The target was an Imm33-like domain-containing protein.

Target sequence: MTAPTAPTPQQKAVCDRYGLPVLVPEDMIAVALATLGRSPIYGTRIALPEGGNVSWFIHCGDYSDAEDFYQPVHAEHLHERLPHVMNYLCLPAGARFIIDTEGYEDVWIEAPDPGTAEAP

Starting antibody Fv, numbered sequentially along each chain: VH: QVQLVQSGAEVKKPGASVKVSCKGSGYKFNRGNLHWVRQAPGQRLEWIGEIDPYFNRTKYNQKFKGRVTLTVDISASTAYMELSSLRSEDTAVYYCARRGPYGGNERVKIIWGQGTLVTVSS VL: DVVMTQSPLSLPVTPGEPASISCRSSQSVEFSYGINFLNWYLQKPGQSPQLLIYGASNRASGVPDRFSGSGSGTDFTLKISRVEAEDVGVYYCMQSLQIPYTFGQGTKVEIK

Structure prediction before any mutation:
Amino acid sequence: MTAPTAPTPQQKAVCDRYGLPVLVPEDMIAVALATLGRSPIYGTRIALPEGGNVSWFIHCGDYSDAEDFYQPVHAEHLHERLPHVMNYLCLPAGARFIIDTEGYEDVWIEAPDPGTAEAP
Amino acid sequence: QVQLVQSGAEVKKPGASVKVSCKGSGYKFNRGNLHWVRQAPGQRLEWIGEIDPYFNRTKYNQKFKGRVTLTVDISASTAYMELSSLRSEDTAVYYCARRGPYGGNERVKIIWGQGTLVTVSS
Amino acid sequence: DVVMTQSPLSLPVTPGEPASISCRSSQSVEFSYGINFLNWYLQKPGQSPQLLIYGASNRASGVPDRFSGSGSGTDFTLKISRVEAEDVGVYYCMQSLQIPYTFGQGTKVEIK
């Protein structure tokens, strides 16, 4: 595992705006690649499961519970496909967001359902 | 700007059902959990449940599971709470609530409906 | 269910003086990374509740800085540094860590 990258000023600013602590993301993000280009963009960060390497789940538009809905993506490459989410990646476990490309932003935090480490 | 407007007061007999509506307006209606809370006269607030219309998923206070159904009509921007097998103890003001959308430098905000009085009496 | 216990239940105050309300939970409402799922609401007479504090210490939008929250785990406090007439109503703490989300009994603040 490489050392975590320090948060950018923009990532800190989002956390500060909501009164939330900063949590650096893992190297891997789960992304619903087939949904890219749709709106709005949804993110959910779970508590990292023991032995796991993904806490972020991101999709655009409609959700599907298909087993292959999410694919792993390196966080360092995410800006190429989803530049709008980069500033939100340091939100802590339990964070959720809804954003779009026109300035809409809704960020909140809630505990995950008991016993679940799944995508929402 | 952002508003939740609830249906009017209801008077019901024990054993009946009630369906309260909550219409949202004033922002892009995408997704976001809508909560239902009630308050019996002189009592504390009591959480009934929430609905996530994006995932078509509900969470209920177990106290009400089996008697309450939460639904959403996204095209009408309206949520519904139906409570069945009414008892006199169900007399309360019923509220819907959601977090408000981000607005520039605003901090977290919650938008509440005006409340719906449901009276259950014989 | 997580039981939320407030004290006092009635709090007569003189305008301009401070007020303090305690809230205790039967089990911790602290989540990973020190996040406390503890909110404070004010319900003014005849009105819907309004959020004052979220995450134990963060003021909601539009809430004056005379309101402050503190605490962690199971013990929380809401303080009003200088009570104003518009601050009368019933104050509730609420936990949102575990379903069902639960409220305290309420603290009625009134001018004496």

All structures and statements about binding come from computed interfaces, and none was tested by experiment.

## Heavy R31Y

The first variant, heavy R31Y, left predicted binding essentially unchanged, and the starting design remained the reference. In CDR-H1, the arginine had rested against target I98. The tyrosine kept that contact, extended to target P40, D100 and Y104, and formed a hydrogen bond with D100. Elsewhere, light Y54 lost its hydrogen bond to the backbone of target Y18. A broader local footprint thus brought no net advantage in this background.

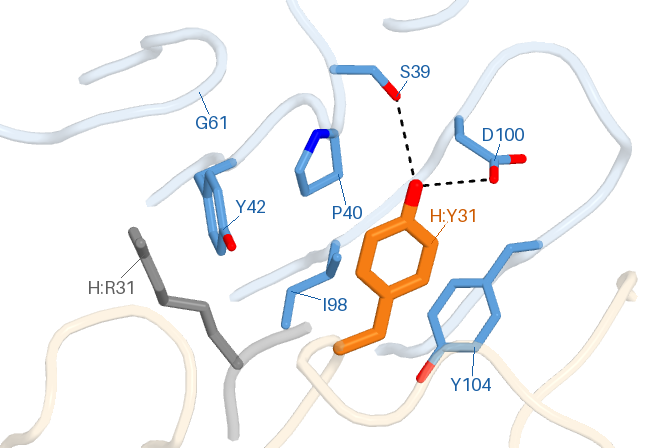
Heavy R31Y near target P40, I98, D100 and Y104, with the old side chain in gray, the new one in orange and target residues in blue. Only one of the repeated predictions is pictured each time, with dashes for its possible hydrogen bonds; a bond that most other predictions lack is treated as absent in the text.

## Heavy E50H

Heavy E50H was disfavored by the calculation and was not kept. The CDR-H2 glutamate lay close to target E110, so its replacement might have relieved a repulsion between negative charges. The variant could not be placed reliably on the target, however, and the contacts did not explain why histidine was the poorer choice.

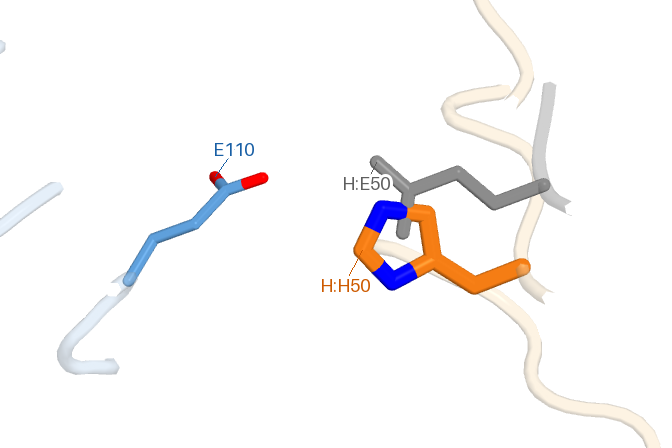
Heavy E50H beside target E110.

## Light I35T

Predicted binding was much weaker with light I35T, and isoleucine was retained. This CDR-L1 residue had lain against target P21 and P92, whereas the variant yielded no dependable binding geometry. Threonine is also β-branched, but it is smaller and carries a hydroxyl group, which probably made it a poor partner for the nonpolar proline rings.

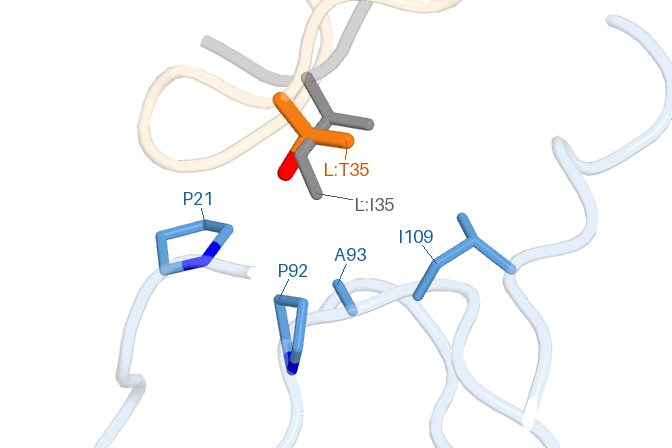
Light I35T with target P21, P92, A93 and I109.

## Heavy N33R

The calculation strongly disfavored heavy N33R, leaving the reference unchanged. The CDR-H1 asparagine had only grazed target E110. Although an arginine could in principle pair with that carboxylate, no well-defined complex emerged. One possible reading is that the site could not accommodate a long, charged side chain.

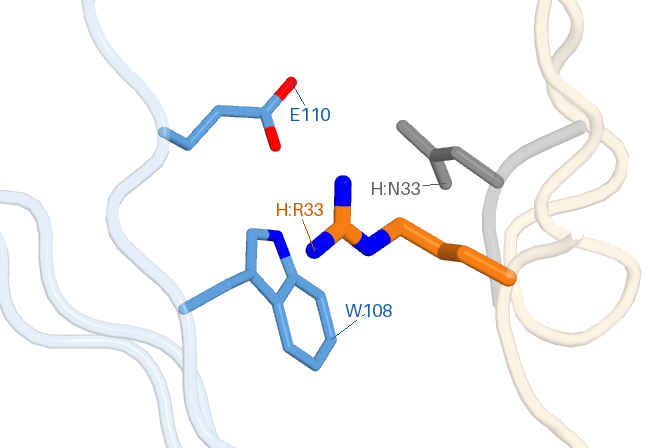
Heavy N33R near target W108 and E110.

## Light N58D

Light N58D was predicted to weaken binding and was set aside. In the reference, this CDR-L2 asparagine sat against target G19; the placement of the variant was uncertain. Aspartate has nearly the same shape but adds a negative charge and removes a hydrogen-bond donor, suggesting that the penalty came from chemistry more than from size.

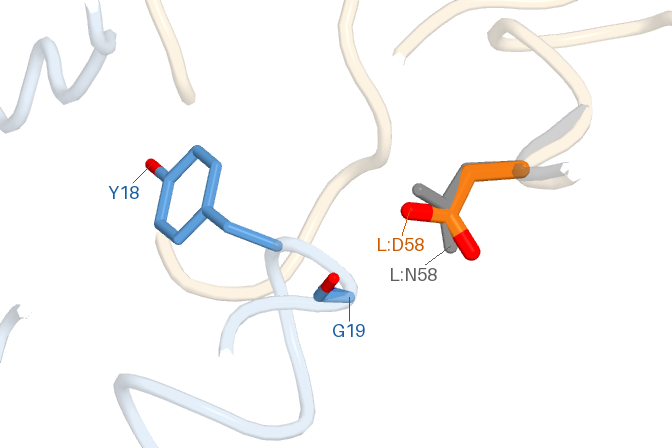
Light N58D, superimposed on the pose of the reference, with target Y18 and G19.

## Heavy K59N

With heavy K59N, predicted binding was weaker, so the lysine stayed. From CDR-H2 it had formed salt bridges with target E110 and D113. The variant gave no trustworthy model of the complex, but a short, neutral asparagine cannot provide those ion pairs, and their loss was the likely cost.

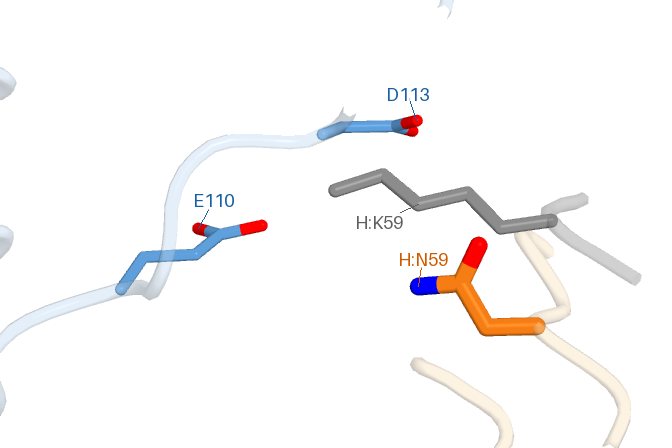
Heavy K59N with target E110 and D113.

## Heavy Y102G

Heavy Y102G was predicted to strengthen binding and became the new reference. The CDR-H3 tyrosine had contacted target Y18 while its backbone formed a hydrogen bond with the backbone of target E105. Glycine gave up the contact with Y18 but preserved the main-chain bond.

Other parts of the interface shifted. Heavy D52 gained a salt bridge with target R96, light Y33 reached target P21, and the hydrogen bond from light Y54 moved from the backbone of target Y18 to that of R17. Heavy Y54 lost its bond to the backbone of target D62, and light N58 drew away from target G19. The small, flexible glycine may have allowed the loop, and with it the Fv, to settle more comfortably.

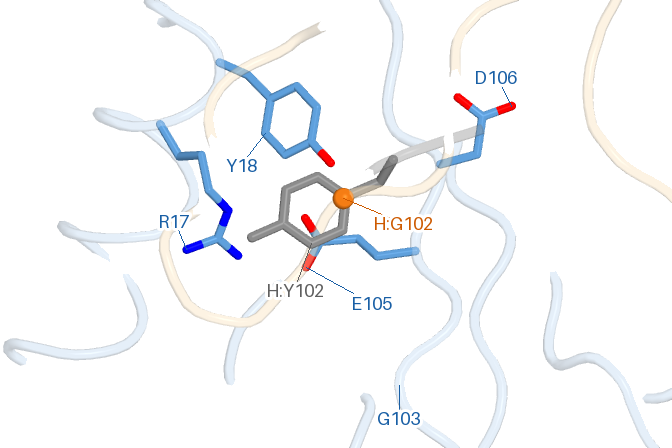
Heavy Y102G among target R17, Y18, E105 and D106.

## Heavy Y27F

Heavy Y27F made no appreciable difference to predicted binding and was not carried forward. Neither ring at this CDR-H1 position touched the target consistently. Elsewhere, heavy R31 gained a salt bridge with target D100, and heavy N33 and light F37 engaged target E110. Against this, heavy K59 lost its salt bridge with E110, and light Y33 and Y54 lost their links to target P21 and R17, respectively. The hydroxyl group appeared dispensable.

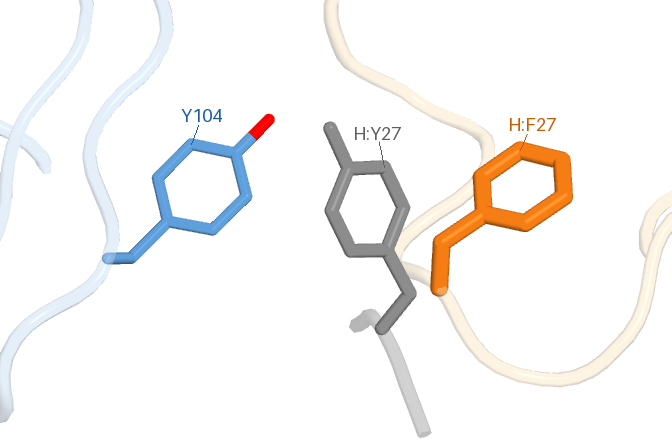
Heavy Y27F shown with target Y104.

## Heavy G32W

Heavy G32W was predicted to weaken binding greatly and was discarded. The CDR-H1 glycine had lain just within reach of target I98, D106 and W108, and with tryptophan the Fv found no convincing position. The sparse contacts of glycine probably did not indicate a cavity to be filled: the indole may have collided with the target or distorted the loop.

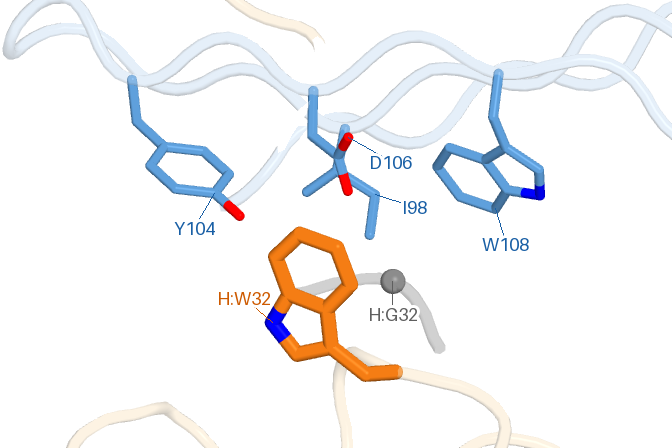
Heavy G32W with target I98, Y104, D106 and W108.

## Heavy Y54F

The calculation was largely indifferent to heavy Y54F, and the reference kept its tyrosine. That CDR-H2 residue had contacted target Y42, H59, D62 and Y63, with hydrogen bonds to H59 and to the backbone of G61 and Y63. Phenylalanine retained only the contact with Y42. Light F37 also gained contact with target E110, while light Y54 lost its bond to target R17. The contacts did not explain why so much could be lost at so little cost, although hydrogen bonds often contribute little when water can replace them.

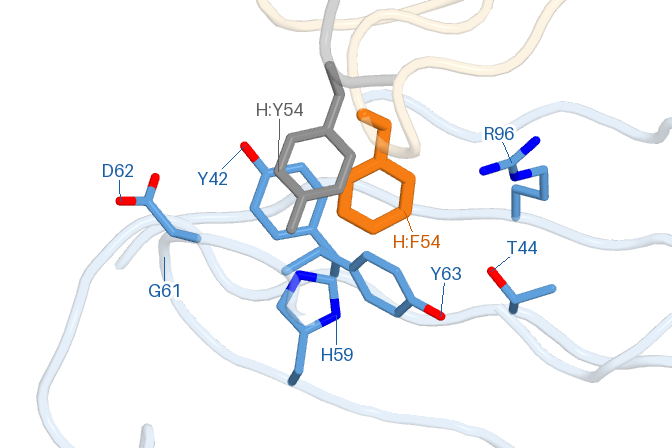
Heavy Y54F near target Y42, H59, G61, D62 and Y63.

## Heavy R31Y/N33P

Predicted binding was much stronger with heavy R31Y/N33P, and both CDR-H1 mutations joined Y102G in the reference. Heavy R31 had leaned on target Y104, whereas Y31 spread across target P40, I98 and Y104 and made a backbone hydrogen bond to Y104. Neither asparagine nor proline at heavy position 33 held a persistent contact in this comparison. Heavy K28 gained salt bridges with target D100 and E102, heavy Y54 exchanged packing against target H59 and Y63 for G61, and heavy D52 lost its salt bridge with target R96.

Proline restricts the backbone and may have held the loop in a shape that suited the tyrosine. However, R31Y had been tested alone only before Y102G, and N33P never was, so the gain could not be assigned to either mutation.

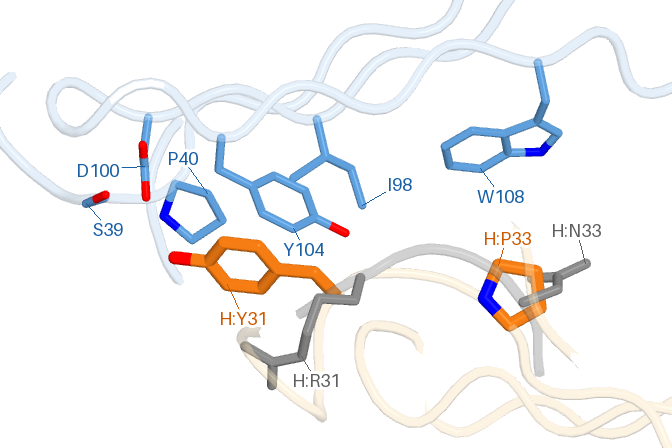
Heavy R31Y/N33P with target P40, I98, D100, Y104 and W108.

## Light F37L

Light F37L was favored by the calculation and was added to the reference. Both side chains at this CDR-L1 position met target I109, and the differences lay elsewhere. Heavy Y31 gained a hydrogen bond to target D100, while heavy R57 and R99 bonded to the backbone of target P120 and V107, respectively. Heavy P101 lost contact with target Y104, and the hydrogen bonds from heavy G102 to target E105 and from light Y54 to target R17 disappeared. Leucine may have preserved the hydrophobic contact while its smaller volume let the interface adjust.

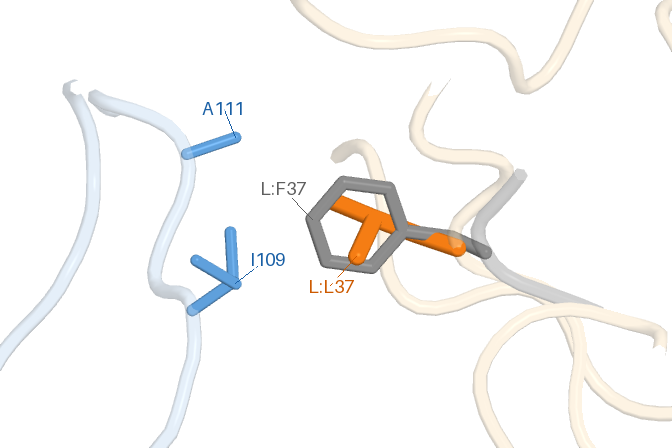
Light F37L beside target I109 and A111.

## Heavy Y31W/R57F

Heavy Y31W/R57F gave weaker predicted binding, and neither mutation was kept. Tryptophan still covered target P40, I98 and Y104, but it touched D100 without the hydrogen bond that tyrosine had made. In CDR-H2, phenylalanine replaced a positive charge near target R96 with a packing contact, while giving up the bond to the backbone of target P120. Heavy K28 also lost its salt bridge with target E102. The lost polar interactions plausibly outweighed the new packing, though the effects of the two mutations could not be separated.

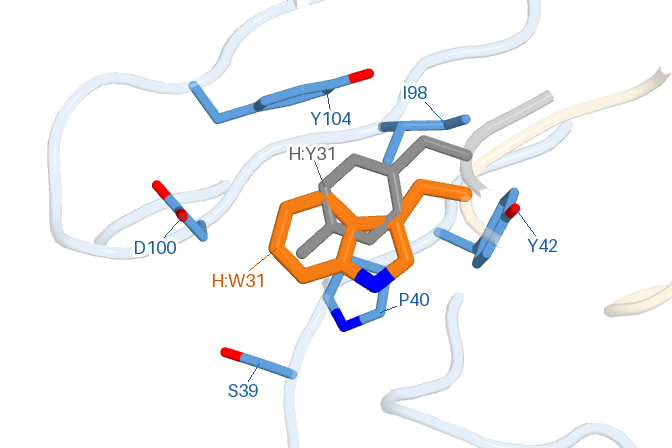
Heavy Y31W near target P40, I98, D100 and Y104.

## Light F31I

The calculation disfavored light F31I, and the reference stood. The CDR-L1 phenylalanine had spanned target G94, I109, A111 and P112, whereas isoleucine merely brushed I109 and A111. Heavy Y31, P101 and G102 regained interactions with target Y104 and E105, but heavy K59, R99 and G103 lost interactions with target D113, V107 and E105, respectively. Hydrophobicity alone seemed insufficient here, probably because the branched side chain lacked the reach and flat face of the ring.

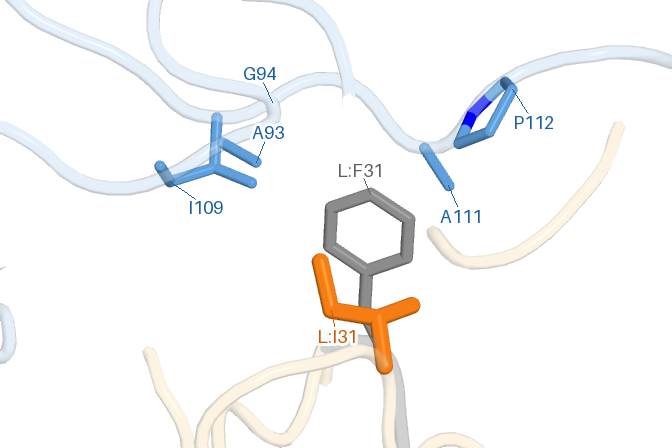
Light F31I with target G94, I109, A111 and P112.

## The resulting design and the preferences of the target

The best design overall carried heavy R31Y/N33P/Y102G and light F37L. Its interface was modelled with confidence, and its predicted binding was much stronger than that of the starting Fv.

Its sequence was: VH: QVQLVQSGAEVKKPGASVKVSCKGSGYKFNYGPLHWVRQAPGQRLEWIGEIDPYFNRTKYNQKFKGRVTLTVDISASTAYMELSSLRSEDTAVYYCARRGPGGGNERVKIIWGQGTLVTVSS VL: DVVMTQSPLSLPVTPGEPASISCRSSQSVEFSYGINLLNWYLQKPGQSPQLLIYGASNRASGVPDRFSGSGSGTDFTLKISRVEAEDVGVYYCMQSLQIPYTFGQGTKVEIK

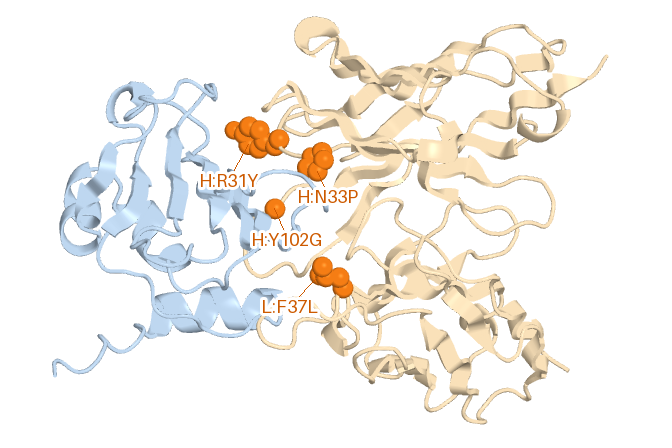
The whole final complex, with the target in pale blue, the binder in pale orange and the side chains that differ from the start as orange spheres.

The predictions favored a binder that met the acidic residues of this target with basic side chains: heavy K28 at target D100 and E102, heavy R99 at D106, and heavy K59 at E110 and D113. Of these, only K59 was probed by mutation. In CDR-H1, they favored tyrosine at heavy 31, over target P40, I98 and Y104, together with glycine at 32 and proline at 33, which lay against target W108 in the final model. Glycine was preferred to tyrosine at heavy 102, in a loop that paired with the backbone of target E105. Heavy Y54 and F55 presented aromatic rings to target Y42 and H59, with phenylalanine tolerated at 54.

On the light chain, the predictions favored nonpolar side chains of particular shapes: an aromatic ring at 31 across target I109, A111 and P112, isoleucine at 35 against target P21 and P92, and leucine at 37 against target I109. They argued against tryptophan at heavy 32, arginine at heavy 33, histidine at heavy 50, asparagine in place of the charge at heavy 59, and the heavy Y31W/R57F pair. They likewise disfavored trading the ring at light 31 for isoleucine, placing a small polar residue at light 35, or introducing an acid at light 58.